Target: acylphosphatase from Bacteroidota, MTALQITISGRVQGVGFRYYIFRAAQELRIKGIIKNLPDGKVYIEAEGDPQNIEIFLEKCREGPPLAYVTHIHITECLPSGYNDFRVAYGY

Starting antibody, heavy chain (HC) and light chain (LC), each numbered sequentially: VH: QVQLQESGPGLVAPSQSLSITCTVSGFSRAFYRDNWVRQPPGKGLEWLGMISTSGSAYYNSALKSRLSISKDNSKSQVFLKMNSLHTDDTARYYCARANVWDMEYWGQGTTLTVSS VL: DIVLTQSPASLSASVGETVTITCRASGNIKNYLAWYQQKQGKSPQLLVYYADELADGVPSRFSGSGSGTQYSLKINSLQPEDFGSYYCQHDRGFTATFGGGTKLEIK

A model of the two together, with the target as the first chain:
Amino acid sequence: MTALQITISGRVQGVGFRYYIFRAAQELRIKGIIKNLPDGKVYIEAEGDPQNIEIFLEKCREGPPLAYVTHIHITECLPSGYNDFRVAYGY
Amino acid sequence: QVQLQESGPGLVAPSQSLSITCTVSGFSRAFYRDNWVRQPPGKGLEWLGMISTSGSAYYNSALKSRLSISKDNSKSQVFLKMNSLHTDDTARYYCARANVWDMEYWGQGTTLTVSS
Amino acid sequence: DIVLTQSPASLSASVGETVTITCRASGNIKNYLAWYQQKQGKSPQLLVYYADELADGVPSRFSGSGSGTQYSLKINSLQPEDFGSYYCQHDRGFTATFGGGTKLEIK
């Protein structure tokens, strides 16, 4: 079990990013949460199998066609015990 | 501070196998990729392959049949193995650690000469 | 595999000039391109990542640009310590490729 906090900078809001990542998480059995931040960034908490987390990070870097990722900040954390992957309300 | 150091045999005969070890110290991040890159004398850089934190290895497609990359996390070591050496494999061999994607940290390289 | 074509292969310029090195990819690499400098007898050093982001400690006279399949490294106000070889490199996905290199000689 690997758990990460991921912050993504660039043109990442209003481009279908959260839905794209949600689908990737379902395919890779990643649990956690994704939300838009007020400063235009996207924040993700992700936990899952280490090999699948690596593939998930490539998905985050790639993004959907209209996205433009300029930077990804990654911090290792303790697993929160998520049961699913969800898009956070309101933002 | 982060340091990478390659160690290898220096001189090897054609048709033999190469084994090079990269030892890494001073790095504390959880996610990284360890790359192998070579440079023949007077030539450019050629990416050989990498091994990820999880142990998955990926290779230059033209060389894949001859390459094996592995690691020992307990010793902070990464290994490059190359079979069926030819004189064209003469080069300086580097290991480089990417802070996930960008090869920020490089060793000094070790020279391999393949000669009869 | 993506092929990177660098040009020019070699370049001579005087101190204070501005030079531009180009890198063309055989397919869209979505700005997953880095530039490396290699001084004579030394290991490569990262200059630029994400096509246009300067690595820590790199002087602001260096700049990267481009998108899709076309990328450039620009060096303004060339200094004597800038001579050496320059390589572009992509890493879209799990594999990587280097360009053929550009040797920059200072007159």

Every structure here is a computer prediction, and every outcome is a computed judgment of the modelled interface, not a laboratory measurement.

## Mutant 1: LC K30S

The edit is in CDR-L1. In the starting design, which is the first working design, LC K30 forms a salt bridge with target E62 and its side chain also hydrogen-bonds to the E62 backbone. Serine is short and uncharged.

By the score, this mutant is inferior to the working design, which stays as it is. S30 has no lasting contact with the target, and the antibody settles in a different pose. The likely reason is the loss of a positive charge that can pair with acidic E62.

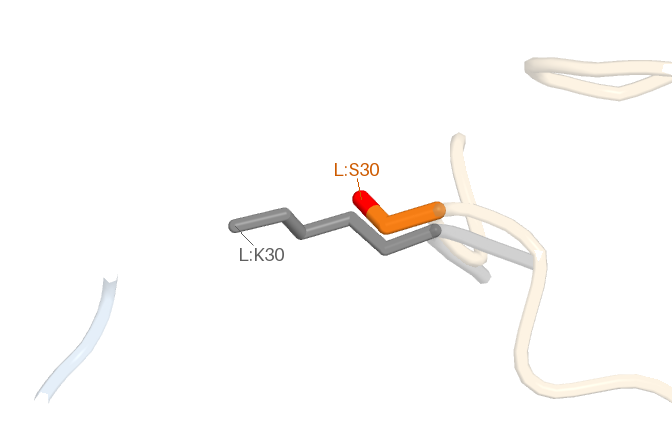
LC K30S, with the old side chain in gray and the new one in orange (target residues are blue in these close-ups); the old binder is laid onto the new pose, and no target residue is close enough to be drawn. These views use one predicted model apiece and draw its polar contacts as dashes; the description keeps to bonds found in a majority of the models.

## Mutant 2: HC T53V and LC D91M

Two edits come together. HC T53, in CDR-H2, makes a backbone hydrogen bond to target E54. LC D91, in CDR-L3, forms a salt bridge with target R61 and a backbone hydrogen bond to the same residue. Both replacements are uncharged and hydrophobic.

The model sees no real difference in binding, so the working design is kept without these edits. V53 has only slight contact with E54. M91 keeps the backbone hydrogen bond to R61 but not the salt bridge, and LC Y32 loses its hydrogen bond to the E62 backbone. The contacts do not explain why these losses cost so little.

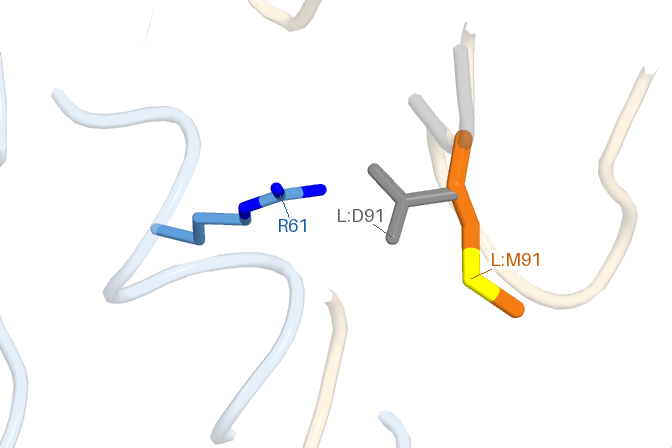
LC D91M, drawn with target R61.

## Mutant 3: HC W101D

HC W101 sits in CDR-H3. Its broad aromatic side chain lies against target L57, E58, R61 and I72, and it also hydrogen-bonds to E58. The edit puts a small, negatively charged aspartate there.

The modelled interaction gets much weaker, and the working design is unchanged. The model no longer places the complex with any confidence, so D101's contacts cannot be read. A probable cause is that aspartate cannot cover L57 and I72 as tryptophan does, and its charge is the same as that of E58.

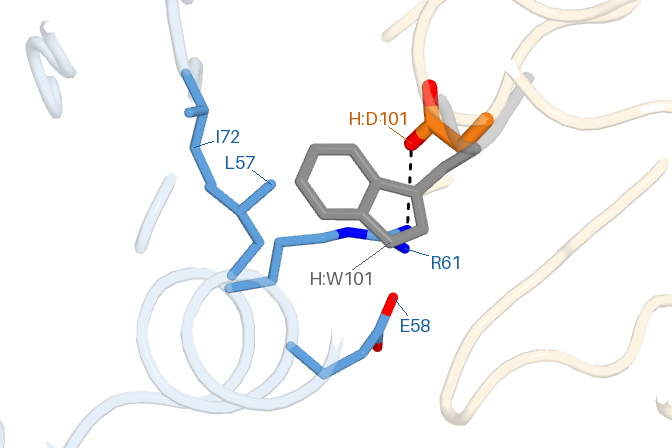
HC W101D, drawn with target L57, E58, R61 and I72.

## Mutant 4: HC W101Y and LC Y32D

The first edit swaps the same HC W101 for tyrosine, a smaller aromatic. The second is in CDR-L1, where LC Y32 lies against target R61 and its side chain hydrogen-bonds to the backbone of R61 and E62. Aspartate at 32 is shorter and negatively charged.

By the model, this mutant is far less likely to bind, and neither edit is kept. Y101 touches only R61. D32 gains a salt bridge with R61, but HC R33 now sits near R61, like charge beside like charge. HC A30 loses its contact with E76, and HC S54 its contact with P50. The smaller aromatic at 101 probably covers too little of the target, though the pair does not show how much each edit contributes.

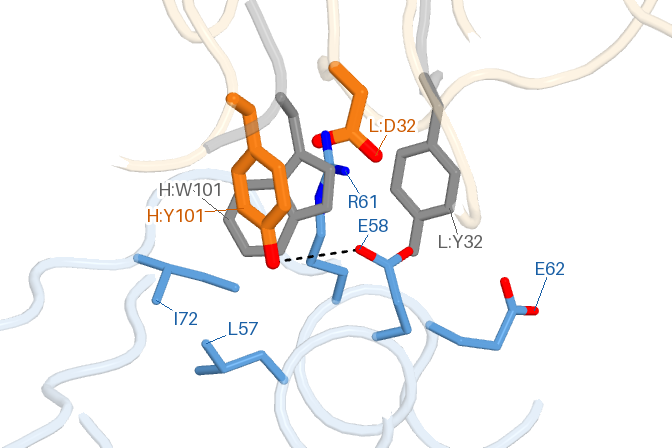
HC W101Y and LC Y32D, drawn with target L57, E58, R61, E62 and I72.

## Mutant 5: LC Y32E

This edit changes LC Y32 alone, with the same contacts to target R61 and E62 as before. Glutamate is negatively charged, like aspartate, but longer.

The mutant scores as inferior, and the working design keeps its tyrosine. E32 does rest against R61 and forms a salt bridge with it. HC W101 also gains contact with I74. Against that, LC K30 and LC R92 both lose their salt bridges with E62, and HC S54 loses its contact with P50. One plausible reading is that a second acid beside E62 disturbs the positive charges that pair with it.

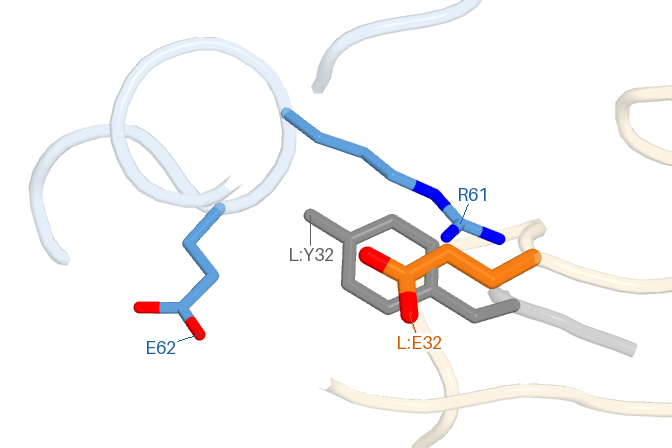
LC Y32E, drawn with target R61 and E62.

## Mutant 6: HC S54Q

HC S54 is a small residue in CDR-H2. It touches target P50 and Q51, and it hydrogen-bonds to E54 through both its backbone and its side chain. Glutamine is also polar and uncharged, but larger.

The modelled interaction gets weaker, so serine stays. Q54 lies against P50 and E54, yet neither hydrogen bond to E54 remains. The larger side chain probably does not fit the close arrangement that serine allows.

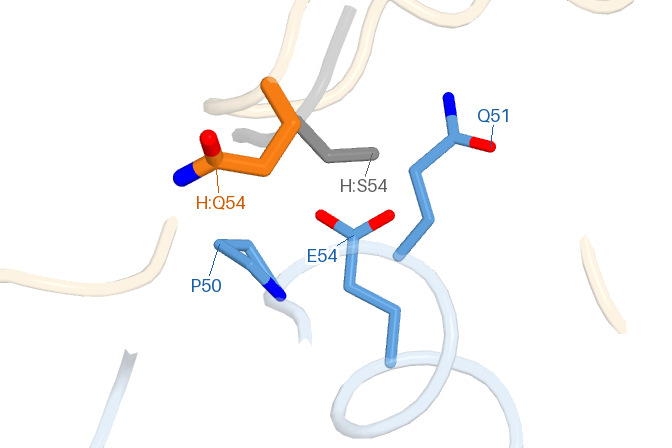
HC S54Q, drawn with target P50, Q51 and E54.

## Mutant 7: LC Y50L and LC G93N

LC Y50, in CDR-L2, rests on target T70. LC G93, in CDR-L3, has only marginal contact with target E58. The edits put a smaller, purely hydrophobic leucine at 50 and a polar asparagine at 93.

This mutant is superior by the score. Both edits are carried forward, and it becomes the working design. L50 still rests on T70, N93 makes a backbone hydrogen bond to E58, and HC W101 gains contact with I74. The added contacts with E58 and I74 may account for the gain, but nothing here separates the two edits.

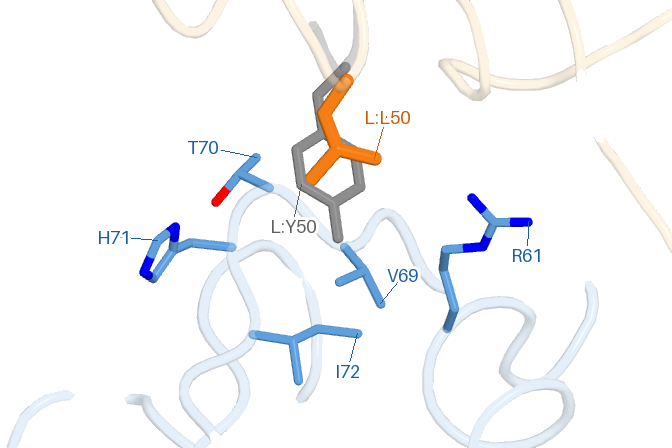
LC Y50L, drawn with target R61, V69, T70, H71 and I72.

## Mutant 8: HC A30G and LC N31T

HC A30, in CDR-H1, touches target E76 with its small methyl side chain. LC N31, in CDR-L1, lies against target Y68. Glycine removes the side chain at 30, and threonine replaces one modest polar residue with another at 31.

By the model, the mutant is less likely to bind than the working design, which is retained. G30 hardly reaches E76, while T31 still lies against Y68. The lost methyl group is the more visible change, but the edits are made together and the blame cannot be assigned.

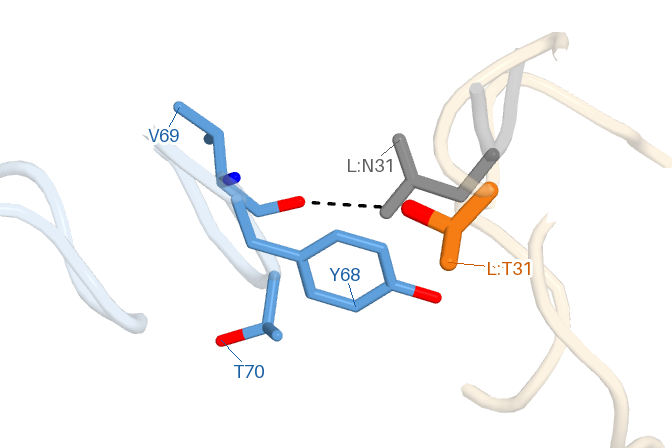
LC N31T, drawn with target Y68, V69 and T70.

## Mutant 9: HC S54K

HC S54 is edited again. In the working design it touches target Q51 and keeps both its hydrogen bonds to E54. Lysine is long and positively charged, which might seem suited to acidic E54.

The predicted interaction is much weaker, and the edit is dropped. K54 touches Q51 but forms no salt bridge with E54, and both of serine's hydrogen bonds are gone. HC S52 also loses its hydrogen bond to E54, HC S56 its bond to Q51, and LC N93 its backbone bond to E58. As with glutamine, size is the likely problem, and here opposite charge does not make up for it.

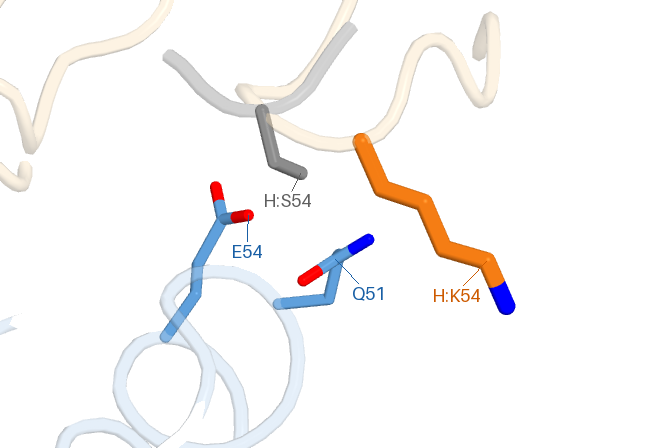
HC S54K, drawn with target Q51 and E54.

## Mutant 10: LC F94R

LC F94, in CDR-L3, lays its aromatic ring against target I55 and E58. Arginine is long, too, but it is positively charged.

The mutant ranks as far inferior, so phenylalanine stays. R94 has little contact with I55 or E58. HC W101 gains contact with E58 but loses I74, HC F31 loses I53, and LC Y32 loses a hydrogen bond to E62. A charged side chain is probably a poor partner for hydrophobic I55, and the model shows no salt bridge with E58 in return.

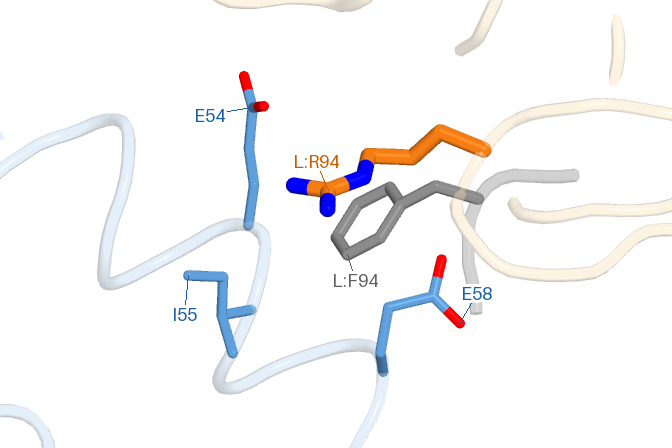
LC F94R, drawn with target E54, I55 and E58.

## Mutant 11: LC R92T and LC F94K

Both edits are in CDR-L3. LC R92 forms a salt bridge with target E62, and LC F94 rests on I55 and E58. Threonine at 92 is uncharged, and lysine at 94 brings a positive charge in place of the ring.

By the score the mutant is inferior, and the working design does not change. Neither new residue holds a lasting contact with the target, and the binding pose is different. Losing the charge pair with E62 and the aromatic contact with I55 could each contribute, but the shares are unknown.

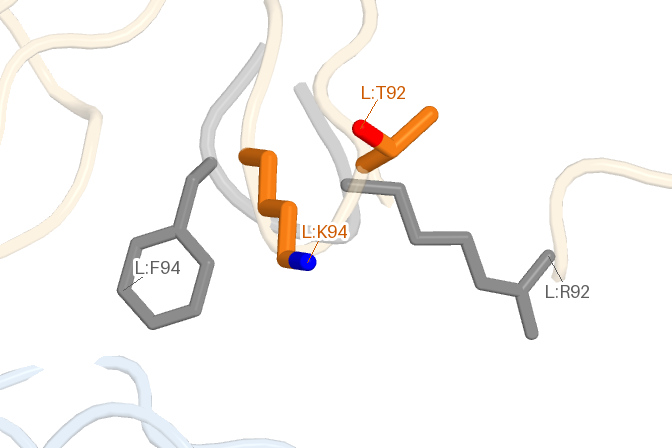
LC R92T and LC F94K, with the old binder laid onto the new pose; no target residue is close enough to be drawn.

## Mutant 12: LC L50R and LC F94H

LC L50 touches target T70, and LC F94 again covers I55 and E58. The edits place a long, charged arginine at 50 and histidine, a smaller and more polar aromatic, at 94.

The model predicts much weaker binding, and neither edit is kept. R50 finds new partners, touching Y68 and hydrogen-bonding to the V69 backbone. H94, however, has scant contact with I55 and E58. HC W101 gains E58 and loses I74, HC T53 loses its backbone hydrogen bond to E54, and HC S54 loses Q51. Weaker hydrophobic cover at 94 is a likely factor, though the double edit leaves this open.

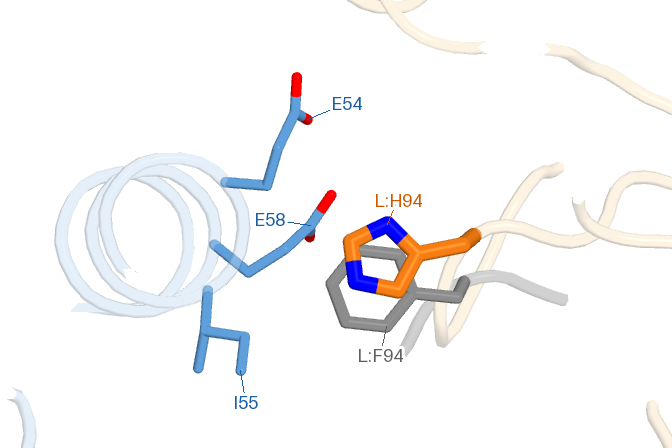
LC F94H, drawn with target E54, I55 and E58.

## Mutant 13: LC Y32N

LC Y32 touches target R61 and hydrogen-bonds to E62 and to the backbone of R61 and E62. Asparagine is smaller and polar, and unlike aspartate or glutamate it carries no charge.

By the model, this mutant is more likely to bind. It becomes the working design, with N32 carried forward. N32 still touches R61 but shows none of tyrosine's hydrogen bonds, while LC K30 gains one to the P64 backbone. The smaller side chain may give K30 more room, but the contacts only partly explain the improvement.

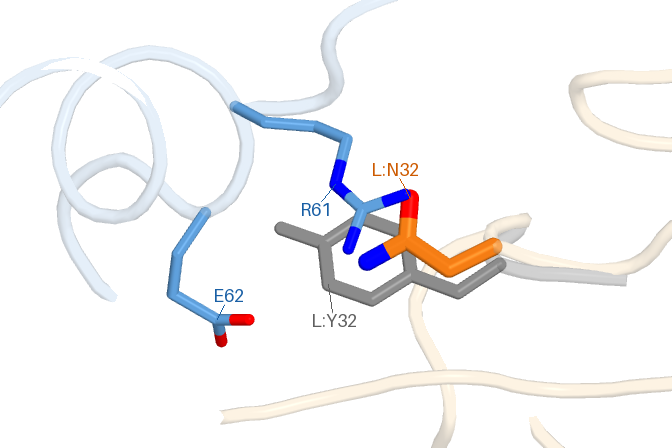
LC Y32N, drawn with target R61 and E62.

## Mutant 14: HC S54G and LC N28T

HC S54 touches target P50 and Q51 and bonds to E54 through backbone and side chain. LC N28, in CDR-L1, has no lasting contact with the target. Glycine removes serine's side chain, and threonine is another small polar residue.

The modelled interaction is weaker, and the working design keeps both original residues. G54 retains only the backbone hydrogen bond to E54, and T28 stays out of contact. LC N31 gains a hydrogen bond to the V69 backbone, but LC D91 and LC N93 lose their backbone bonds to R61 and E58, and LC R92 loses its salt bridge with E62. The missing serine hydroxyl is a reasonable suspect, not an isolated cause.

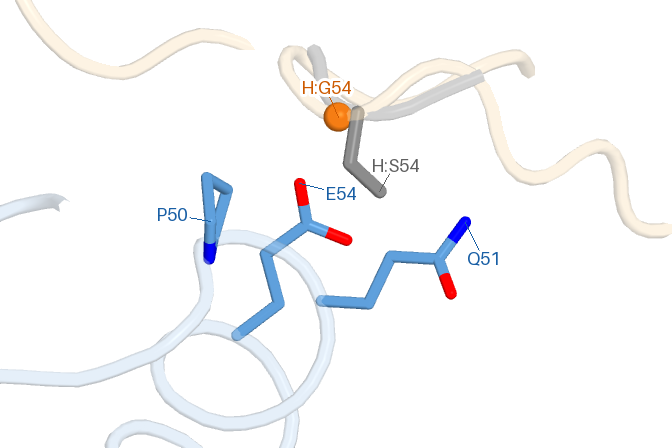
HC S54G, drawn with target P50, Q51 and E54.

## Mutant 15: LC R92G

This edit changes LC R92 alone, removing the side chain that forms a salt bridge with target E62.

The outcome is far inferior by the score, and arginine is kept. G92 has no lasting contact with the target, and the pose is different. The loss of a positive charge opposite E62 is the simplest explanation.

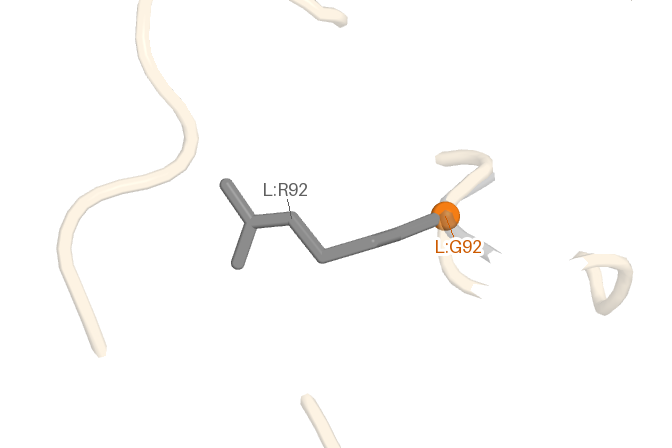
LC R92G, with the old binder laid onto the new pose; no target residue is close enough to be drawn.

## Mutant 16: HC S52D

HC S52, in CDR-H2, hydrogen-bonds to target E54. Aspartate is only slightly larger, but it is negatively charged.

The mutant is much less likely to bind, by the model, and the working design stands. No trustworthy pose is found, so the new contacts remain unknown. Repulsion between D52 and E54 is the probable reason.

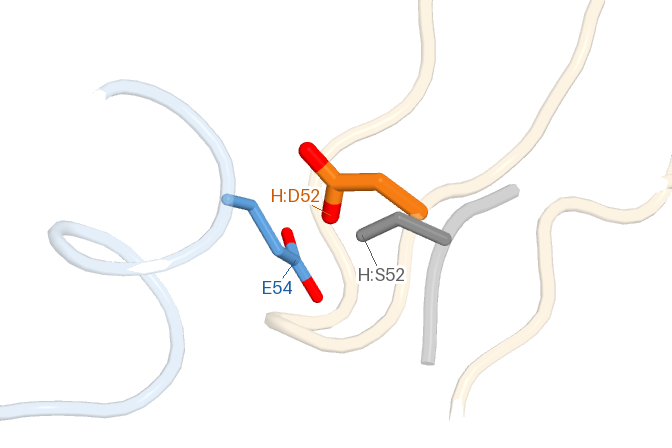
HC S52D, laid onto the earlier design's pose and drawn with target E54.

## Mutant 17: LC K30G and LC Y49Q

LC K30 now hydrogen-bonds through its side chain to the backbone of target E62, P64 and A67. LC Y49, a framework residue, has only faint contact with H71. Glycine removes the lysine side chain, and glutamine replaces an aromatic ring with a polar chain.

The modelled interaction becomes much weaker, and both edits are left out. The pose changes: G30 makes a backbone hydrogen bond to target R11, and Q49 only brushes T70. Losing lysine's reach and charge probably matters, but the edit at 49 may also contribute.

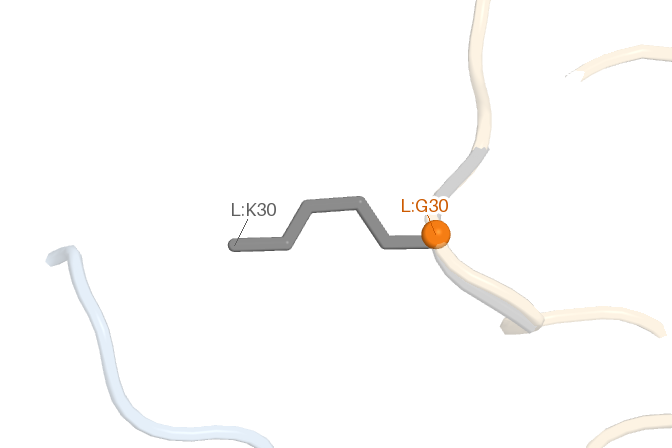
LC K30G, with the old binder laid onto the new pose; no target residue is close enough to be drawn.

## Mutant 18: HC F31V and HC S52T

HC F31, in CDR-H1, lies against target T2, L4, I53, E54 and L57. HC S52 hydrogen-bonds to E54. Valine is a smaller hydrophobic residue, and threonine keeps serine's hydroxyl while adding a methyl group.

This mutant is superior by the score, and both edits enter the working design. V31 keeps its contact with L4 and L57 but gives up the others. T52 keeps the hydrogen bond to E54 and now rests against it as well, and HC A30 gains a backbone hydrogen bond to E76. Threonine's extra methyl group may help, but the edits are not tested apart.

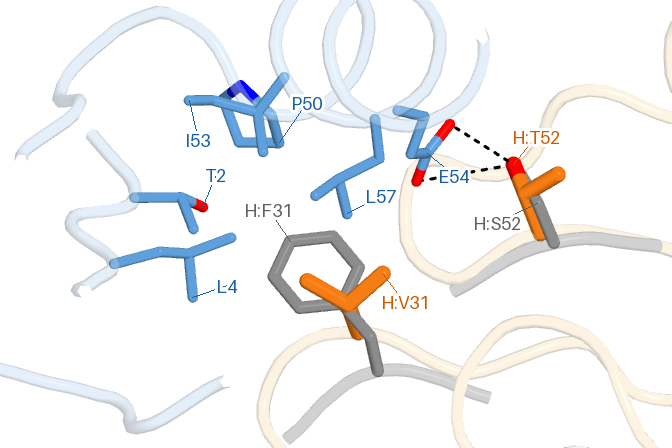
HC F31V and HC S52T, drawn with target T2, L4, P50, I53, E54 and L57.

## The best design

This last mutant is the best overall, and the model ranks it far above the starting antibody. It carries HC F31V and S52T, and LC Y32N, Y50L and G93N.

Best design: VH: QVQLQESGPGLVAPSQSLSITCTVSGFSRAVYRDNWVRQPPGKGLEWLGMITTSGSAYYNSALKSRLSISKDNSKSQVFLKMNSLHTDDTARYYCARANVWDMEYWGQGTTLTVSS VL: DIVLTQSPASLSASVGETVTITCRASGNIKNNLAWYQQKQGKSPQLLVYLADELADGVPSRFSGSGSGTQYSLKINSLQPEDFGSYYCQHDRNFTATFGGGTKLEIK

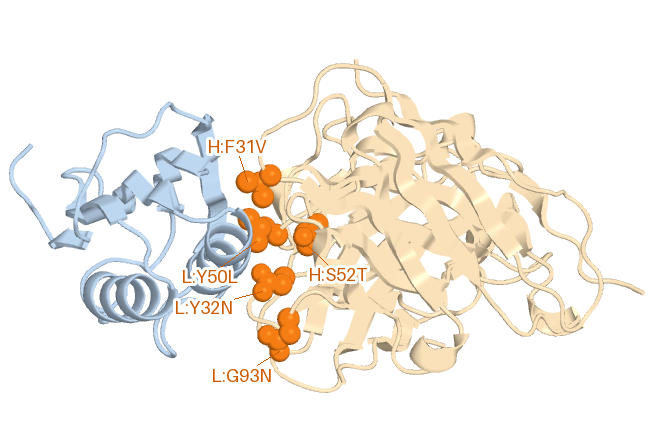
The whole final complex, with the target in pale blue, the binder in pale orange and the side chains that differ from the start as orange spheres.

## What this target wants from a binder

The predictions favor a large aromatic at HC 101, where tryptophan covers L57, R61, I72 and I74 and hydrogen-bonds to E58. Aspartate alone is much worse there, and tyrosine is too in a double edit. LC 94 also favors phenylalanine, against E54, I55 and E58. Arginine alone fails badly in the model, and lysine and histidine do poorly in pairs.

Acidic E62 favors positive charge from LC K30 and LC R92. Serine at 30 and glycine at 92 each weaken the prediction on their own. HC R33 forms a salt bridge with E58, but no edit tests it.

Around E54, small hydroxyl side chains look best. HC 54 favors serine over glutamine or lysine, and probably over glycine. HC 52 accepts threonine, at least alongside F31V, but not aspartate.

At LC 32, neutral asparagine is preferred to tyrosine, and glutamate is worse than tyrosine. Modest hydrophobic residues, valine at HC 31 and leucine at LC 50, appear in improved designs, though always with a second edit. HC T53 and LC D91 can change together with little predicted effect.

The main things to avoid are new acids facing E54, E58 or E62, bulk at HC 54, and polar or charged replacements for the aromatics at HC 101 and LC 94.